Substitutions in an antibody Fv modelled against a Paenibacillus helix-turn-helix protein

The target was a helix-turn-helix protein from Paenibacillus algorifonticola, with the sequence: MHYSLGKCRLKFHLSERGMTQAEFARRMGYDVRLVSFYATGDRTMPQDVMYSVSRFLGCTMEELYEWDIKRD

The starting Fv, numbered sequentially along VH and VL, was: VH: QVQLQQSGAEVKKPGESLKISCEASGYSFTSLGIGWVRQMPGKGLEWMGIIYFSDSLTRYSPPFQGQVTITADRSITTAYLEWSSLKASDTAMYYCARKNVSLGERGLDPWGQGTLVTVSS VL: DIQMTQSPDSLAVSLGERATINCESSQTLYNSDVDKNILAWYQQKPGQPPKLLISWASTRASGVPDRFSGSGSGTSFTLTISSLQAEDVAVYYCQQLRKLPRTFGQGTRLEIK

Computed backbone of the complex, before any changes:
């Protein structure tokens, strides 16, 4: 039984704080275009980015994504 | 589990300053959002605003923007609500509550016991 | 701002009977990023702080009895108490958490008939 990466929840978490992607990018020191790619799923957050983002947002790393179950 | 302890009741005069506190204890303080809710005598609940401990970000409901200040001290996991000059119309019960960020539960939980503020000549 | 309107303002229900409280929002509370309606219900008993009953429109909070249920979507939501008990006398509030500011409904007072 395997889990795979689903939809990125960054947009949800930012809206909960009333924070734009541009504001988030500035606070994290990220390129705003990179933040947009994470938010749309065009690019996956690396592990260290997931941890840093989770610490900033006050959520777990797991809560940054939906997780889909796959069967072999 | 998170518990919220608020400072005691206050009796003040118009024009005085006041700072009331909400101390969080229990699980991780870096994940906390602490919201403030006003309840005027015999009235309903009014969302005032919120502070997040991770970065001290604050957001206010428009009627309260510029009327109160929400701050936090992360070292003692305490949020504050402050008036520079109280008015009689500030007489109310003030609650703090944790904004639950968990995807399992979404809302304000737990709540502090409340701080009654009475402002009269 | 999203306006929240509860109905009725008060109601009286006999012990063991069903109580129904409605909440309507001026804008949709559905969020497609999580496929959920972002609405909470609270109970406030006399002299006590509010207590969370329902999150995500329909999810009971920990320790909340099964007789409490939430339903609805979009702009229309309902809190139902399937068999009223004496300890359920309280004021009930809905709150939207879809957008800032996080507005409350005006409250519904529930009494025993």
């Amino acid at each position: 039984m395997h889990y795979s990466l689903g939809k990125c929840r960054l947009k949800f978490h930012l809206s909960e704080r009333g924070m734009t992607q541009a504001e988030f990018a500035r606070r994290m020191g990220y390129d705003v275009r990179l933040v947009s790619f994470y938010a749309t799923g065009d690019r996956t957050m690396p592990q260290d980015v997931m941890y840093s983002v989770s610490r900033f947002l006050g959520c777990t790393m797991e809560e940054l994504y939906e997780w889909d179950i796959k069967r072999d | 589990q998170v518990q919220l302890q608020q400072s005691g009741a206050e009796v003040k005069k118009p024009g005085e300053s006041l700072k009331i506190s909400c101390e969080a204890s229990g699980y991780s303080f870096t994940s906390l959002g602490i919201g403030w809710v006003r309840q005027m005598p015999g009235k309903g609940l009014e969302w005032m605003g919120i502070i997040y401990f991770s970065d001290s970000l604050t957001r206010y409901s428009p009627p309260f923007q510029g009327q109160v200040t929400i701050t936090a001290d992360r070292s003692i996991t305490t949020a504050y609500l402050e008036w520079s000059s109280l008015k009689a119309s500030d007489t109310a019960m003030y609650y703090c509550a944790r904004k639950n960020v968990s995807l399992g539960e979404r809302g304000l939980d737990p709540w502090g016991q409340g701080t009654l503020v009475t402002v009269s000549s | 701002d999203i306006q929240m309107t509860q109905s009725p303002d008060s109601l009286a229900v006999s012990l063991g009977e069903r109580a129904t409280i409605n909440c309507e929002s001026s804008q949709t509370l559905y969020n497609s990023d999580v496929d959920k309606n972002i609405l909470a219900w609270y109970q406030q008993k006399p002299g006590q702080p509010p207590k969370l009953l329902i999150s995500w429109a329909s999810t009971r909070a920990s320790g909340v009895p099964d007789r409490f249920s939430g339903s609805g979507s979009g702009t229309s939501f309902t809190l139902t108490i399937s068999s009223l008990q004496a300890e359920d006398v309280a004021v009930y509030y809905c709150q939207q958490l879809r957008k800032l500011p996080r507005t409350f409904g005006q409250g519904t007072r529930l009494e025993i008939k």

All structures and changes in binding were computational predictions rather than laboratory measurements.

The first step combined VH Y52F/R59G/L103F/R106Y. Tyr52 had hydrogen-bonded to the backbone of target Glu16 and lain against Arg17, while Arg59 bonded to the backbone of target Arg17 and Gly18. Leu103 had contacted target Arg9, Phe12 and Glu63, and Arg106 formed a salt bridge with Glu16. The predicted verdict on binding was unfavorable, and the starting design remained the template. Phe52 retained only Arg17, Phe103 only Arg9, and Gly59 had no lasting partner. Tyr106 met Phe12 and hydrogen-bonded to Glu16, but the losses elsewhere probably outweighed this.

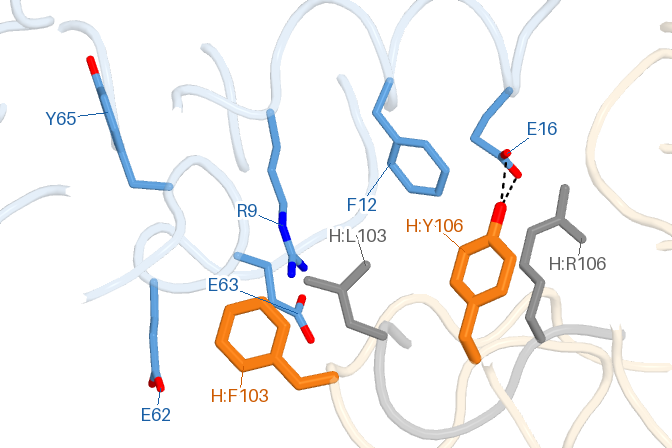
VH L103F/R106Y near target Arg9, Phe12, Glu16 and Glu63, with old side chains gray, new ones orange and target residues blue. Dashes in these pictures mark polar contacts in a single prediction; the text goes by what most predictions agree on, which may be fewer bonds.

The next substitution, VH S54N, replaced a CDR-H2 serine that hydrogen-bonded to the backbone of target Phe56. In the model, the Fv bound about as well as before, and the template was retained. Asn54 made the same bond, suggesting that either small polar side chain could serve.

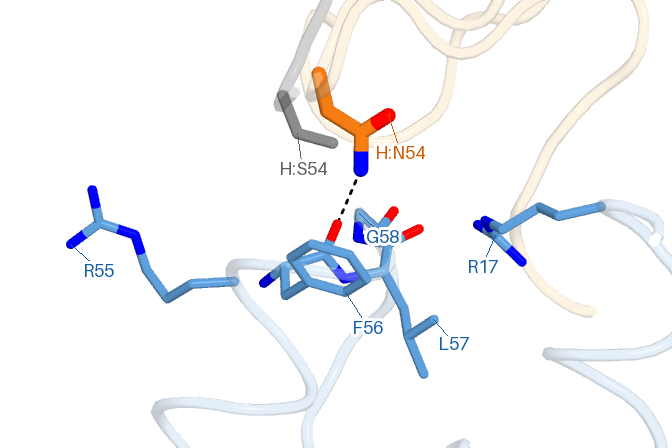
VH S54N beside target Arg17, Arg55 and Phe56.

VH R59Q altered the arginine bonded to the backbone of target Arg17 and Gly18. The predicted consequence was greatly weakened binding, and the variant was discarded. The model could not place it reliably on the target. Shorter and uncharged, glutamine may have been unable to replace arginine's reach toward the backbone carbonyls.

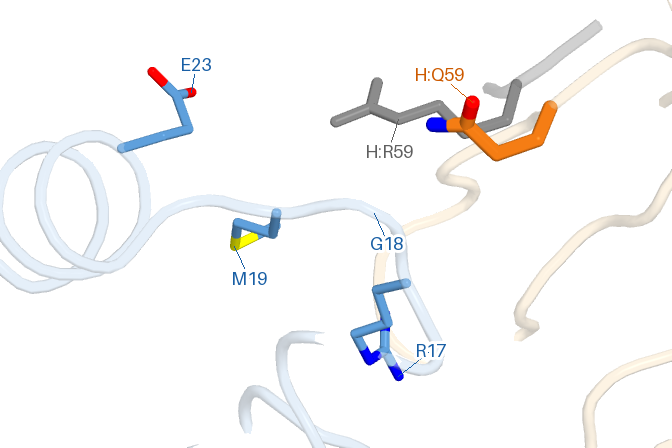
VH R59Q near target Arg17, Gly18 and Glu23.

VH D55F replaced an aspartate that formed salt bridges with target Arg17 and Arg27 and rested against Phe56. With this substitution, the Fv was expected to bind more loosely, so the template stood. Phe55 kept only the Phe56 contact, and an aromatic ring apparently could not compensate for the missing charge beside the arginines.

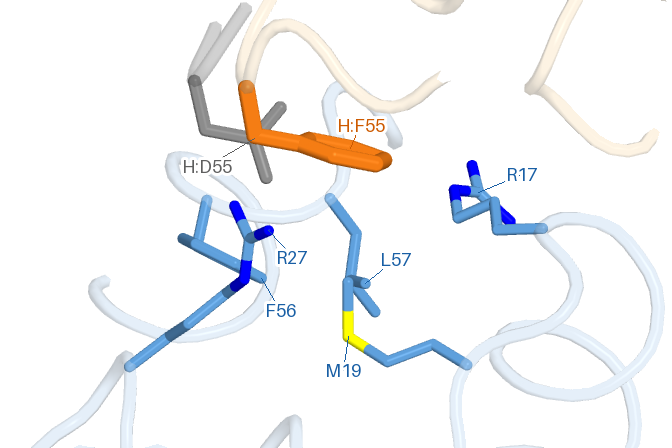
VH D55F among target Arg17, Arg27 and Phe56.

The fifth step joined VH T30Y/S31R/V101I with VL I38L. Ser31 had lain against target Gly58, whereas the others made only glancing contacts: Thr30 with target Arg55 and Gly58, Val101 with Gly58 and Glu63, and Ile38 with Phe12. The computed verdict was favorable, and this variant became the template. Tyr30 now leaned on Arg55, Arg31 kept Gly58 and added a salt bridge to Glu63, Ile101 reached Cys59, and Leu38 met Phe12. Larger or reshaped side chains seemed to fill gaps, although no single substitution could be credited.

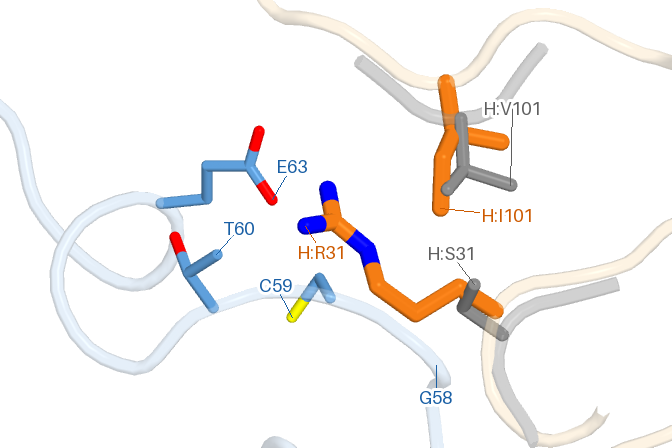
VH S31R/V101I near target Gly58, Cys59, Thr60 and Glu63.

VH R59Y was tested on this template, where Arg59 supplemented its backbone bonds with a salt bridge to target Glu23. The model indicated poorer binding, and arginine was kept. Tyr59 found no persistent partner, suggesting that bulk and a hydroxyl were no substitute for a long, positively charged hydrogen-bond donor.

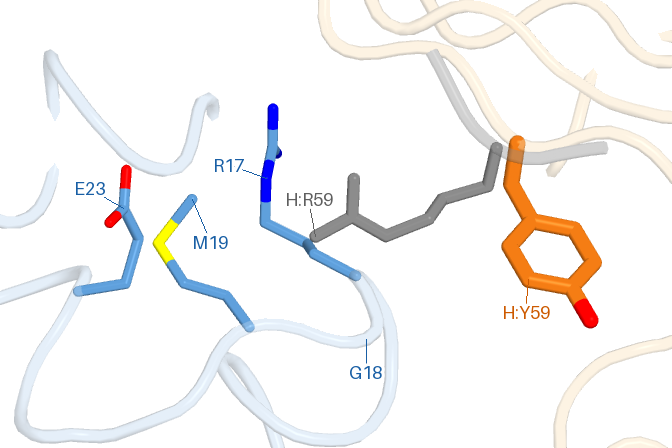
VH R59Y near target Arg17, Gly18 and Glu23.

VH S54L removed a hydroxyl that now bonded to target Arg17 as well as the Phe56 backbone. Weakened binding was the predicted result, leaving the template unchanged. Leu54 lay against Phe56 without hydrogen-bonding, and the contacts of VH Asp55 with Phe56 and VH Ile101 with target Cys59 disappeared. Hydrophobic contact seemed a poor exchange for polar bonds here.

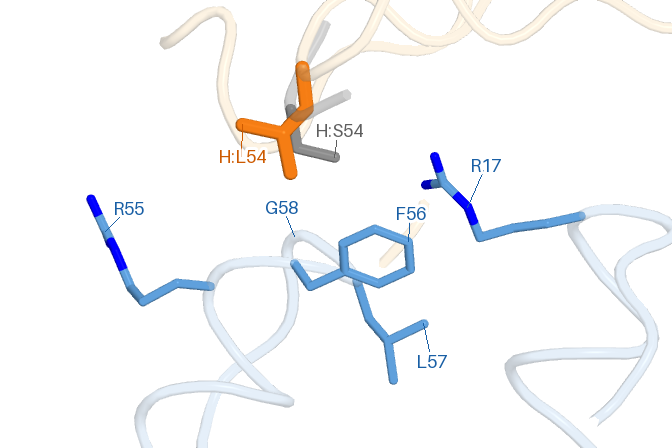
VH S54L beside target Arg17 and Phe56.

VH Y30F removed the hydroxyl from the CDR-H1 ring resting on target Arg55. The resulting Fv was predicted to bind much as before and was not carried forward. Phe30 contacted Arg55 and Gly58, while VH Ile101 lost target Cys59. The hydroxyl therefore appeared dispensable.

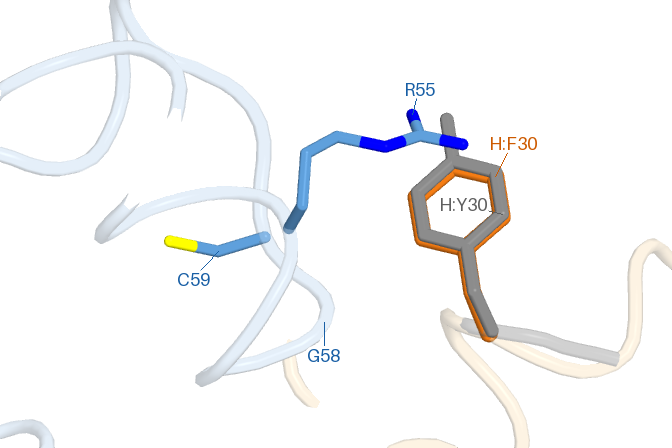
VH Y30F beside target Arg55, Gly58 and Cys59.

VH S54G deleted the side chain bonded to target Arg17 and the Phe56 backbone. The modelled effect on binding was unfavorable, and serine stayed. Gly54 made no sustained contact, although VH Lys99 gained contact with target Glu16. Since glycine added no bulk, this result and that for leucine pointed to the lost hydrogen bonds rather than crowding alone.

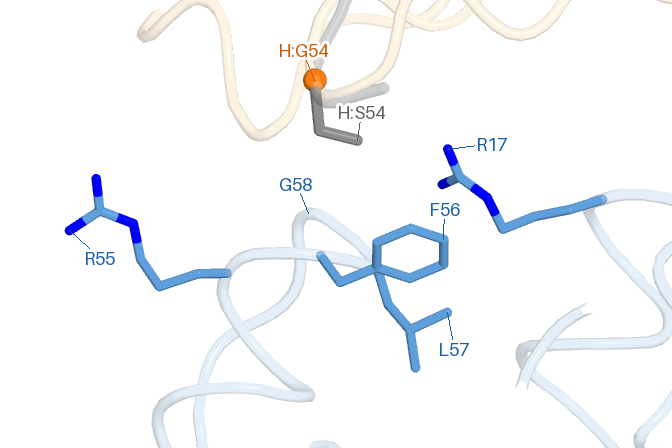
VH S54G near target Arg17 and Phe56.

The tenth step combined VH S54L/R59Q with VL W56Y/L100K. Ser54 and Arg59 had made the polar contacts already described, Trp56 had rested on target Phe12, and Leu100 had grazed target Arg17 and Gly18. In the model, this Fv appeared far worse at binding, and it was set aside. No dependable arrangement of the complex emerged. Both VH substitutions had been unfavorable alone and could account for this, so the VL substitutions could not be judged.

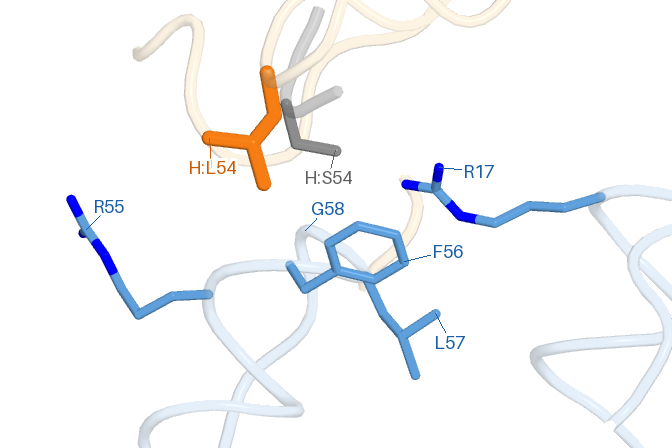
VH S54L near target Arg17 and Phe56, with the variant superimposed on the earlier design's pose.

VH R106H exchanged the CDR-H3 arginine that touched target Phe12 and formed a salt bridge with Glu16. The predicted consequence was strengthened binding, and the variant became the template. His106 lay against both residues and hydrogen-bonded to Glu16. A compact polar ring may have fitted this mixed aromatic and acidic site better than a flexible chain. Tyrosine had made similar contacts in the first step, where the accompanying substitutions obscured its effect.

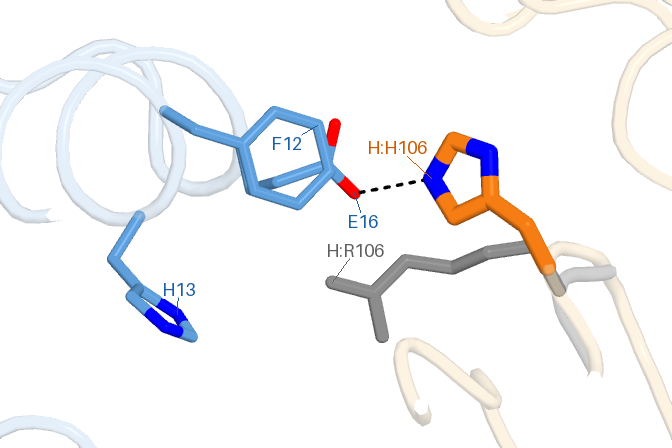
VH R106H beside target Phe12, His13 and Glu16.

VL R102Y replaced a CDR-L3 arginine that engaged target Glu16 through both a backbone hydrogen bond and a salt bridge. With tyrosine there, the Fv was expected to bind less tightly, and the template was kept. The backbone bond survived and VL Leu100 gained target Arg17, but the salt bridge vanished, and VL Leu38 and Trp56 lost target Phe12. The charge may have helped to hold VL in position.

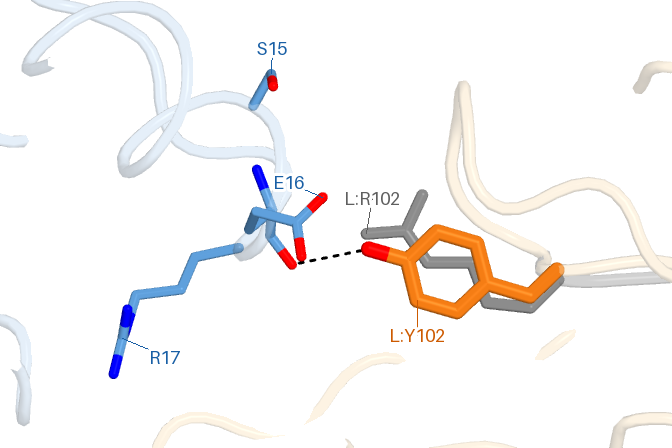
VL R102Y near target Ser15, Glu16 and Arg17.

The following step paired VH D55E/L57V with VL S32A/L100F. Asp55 had bridged target Arg17 and Arg27 and touched Phe56, while VH Leu57 lay on Arg17. Ser32 had bonded through its backbone to target Lys7, and Leu100 had brushed target Glu16, Arg17 and Gly18. The predicted verdict was unfavorable, and none was retained. Ala32 preserved the Lys7 bond and Phe100 made fuller contact, but Val57 only skimmed the surface. Glu55 kept the Arg17 salt bridge, yet held Arg27 only through a backbone hydrogen bond. The bond from VH Ser54 to Arg17 and the salt bridge from VL Arg102 to Glu16 also disappeared. Disruption of this polar network plausibly outweighed the added packing.

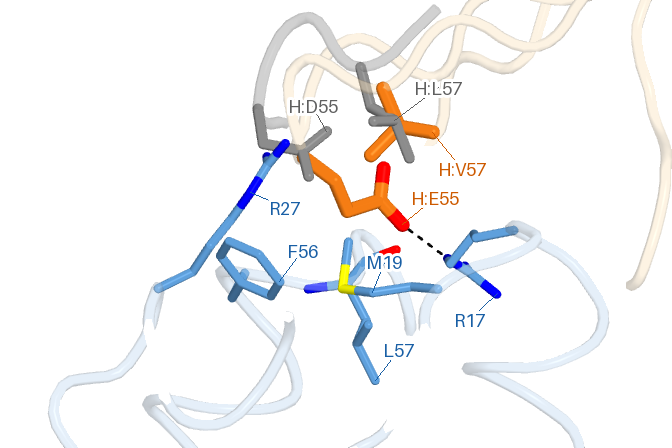
VH D55E/L57V among target Arg17, Met19, Arg27 and Phe56.

VH Y30D/S54R/S102A was then combined with VL S32L. Tyr30 had rested on target Arg55, Ser54 had bonded to target Arg17 and Phe56, Ser102 had lightly touched target Glu63, and Ser32 had bonded to target Lys7. The model suggested poorer binding, so the template was unchanged. Ala102 and Leu32 behaved like their predecessors, but Asp30 scarcely reached Arg55. Arg54 bonded to the Arg55 backbone while bringing like charges together. Repulsion and the missing ring were both possible causes.

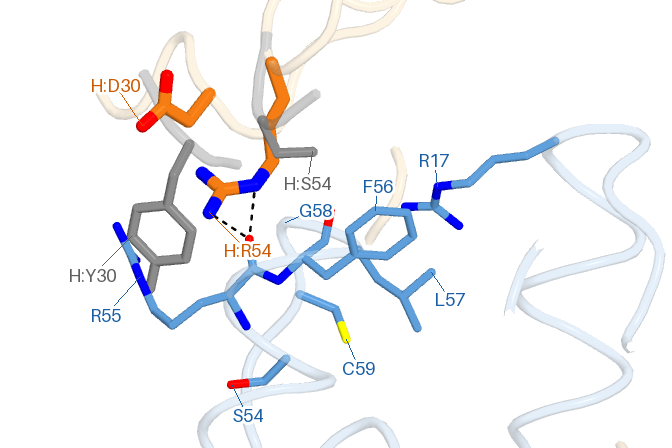
VH Y30D/S54R near target Arg17, Arg55, Phe56 and Gly58.

VH G33N added a side chain at a CDR-H1 position that had no regular contact with the target. Strengthened binding was predicted, and the variant became the template. Asn33 likewise stayed clear of the target, while VH Leu57 lost target Arg17 and VH Leu103 lost target Arg9. The contacts did not explain the gain, although an effect on loop conformation was conceivable.

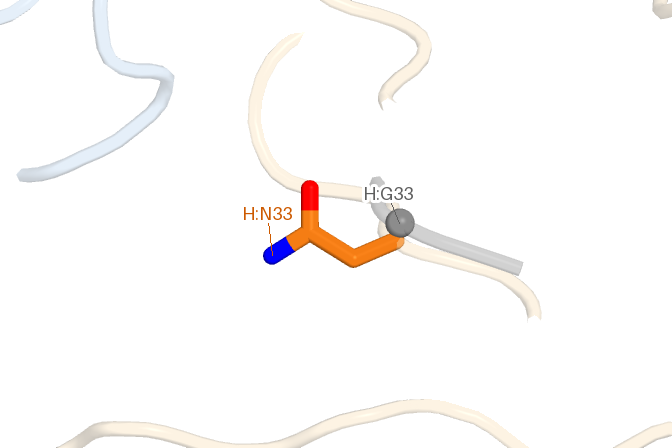
VH G33N, with no target residue near enough to be drawn.

VH Y52F, this time alone, removed the hydroxyl bonded to the backbone of target Glu16 from a ring lying against Arg17. The Fv was predicted to bind essentially as before, and tyrosine was retained. Phe52 kept Arg17, which regained contact with VH Leu57 but lost its bond to VH Ser54. The hydroxyl thus seemed inessential in this template.

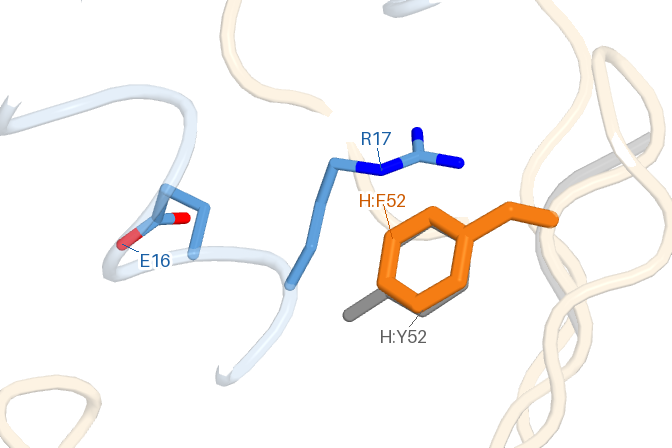
VH Y52F beside target Glu16 and Arg17.

The best design carried VH T30Y/S31R/G33N/V101I/R106H and VL I38L. It was predicted to bind far better than the starting Fv, with a confidently modelled interface in which VH Arg31 now lay against target Thr60 and VH Ile101 against target Glu16. Its sequence was: VH: QVQLQQSGAEVKKPGESLKISCEASGYSFYRLNIGWVRQMPGKGLEWMGIIYFSDSLTRYSPPFQGQVTITADRSITTAYLEWSSLKASDTAMYYCARKNISLGEHGLDPWGQGTLVTVSS VL: DIQMTQSPDSLAVSLGERATINCESSQTLYNSDVDKNLLAWYQQKPGQPPKLLISWASTRASGVPDRFSGSGSGTSFTLTISSLQAEDVAVYYCQQLRKLPRTFGQGTRLEIK

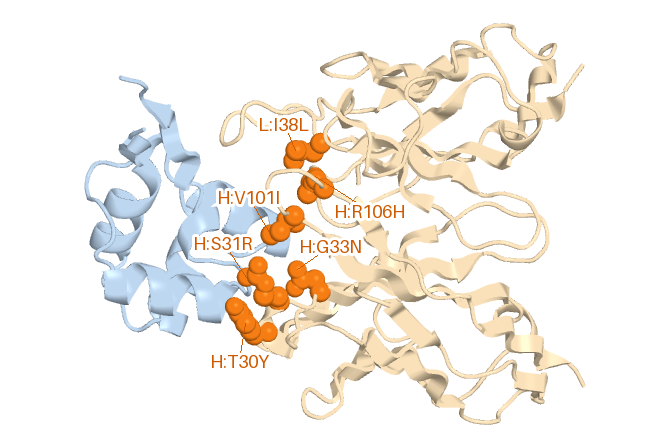
The final complex, with the target pale blue, the Fv pale orange and side chains differing from the start shown as orange spheres.

Overall, the predictions favored a polar network centered on target Glu16 and Arg17. It called for arginine at VH 59 to reach the target backbone, aspartate at VH 55 between Arg17 and Arg27, and a small hydrogen-bonding residue, serine or asparagine, at VH 54. Target Glu16 was best served by arginine at VL 102 and histidine at VH 106, alongside the unvaried VH Lys99. Around this core, either tyrosine or phenylalanine suited VH 30 and VH 52, against target Arg55 and Arg17 respectively, and VL Val34, Leu38 and Trp56 gave target Phe12 a hydrophobic surround. Asparagine was favored over glycine at VH 33 for reasons that remained unclear. The predictions argued against neutralizing VH Asp55, VH Arg59 or VL Arg102, against removing the polar group at VH 54, and, more tentatively, against placing a positive charge beside target Arg55.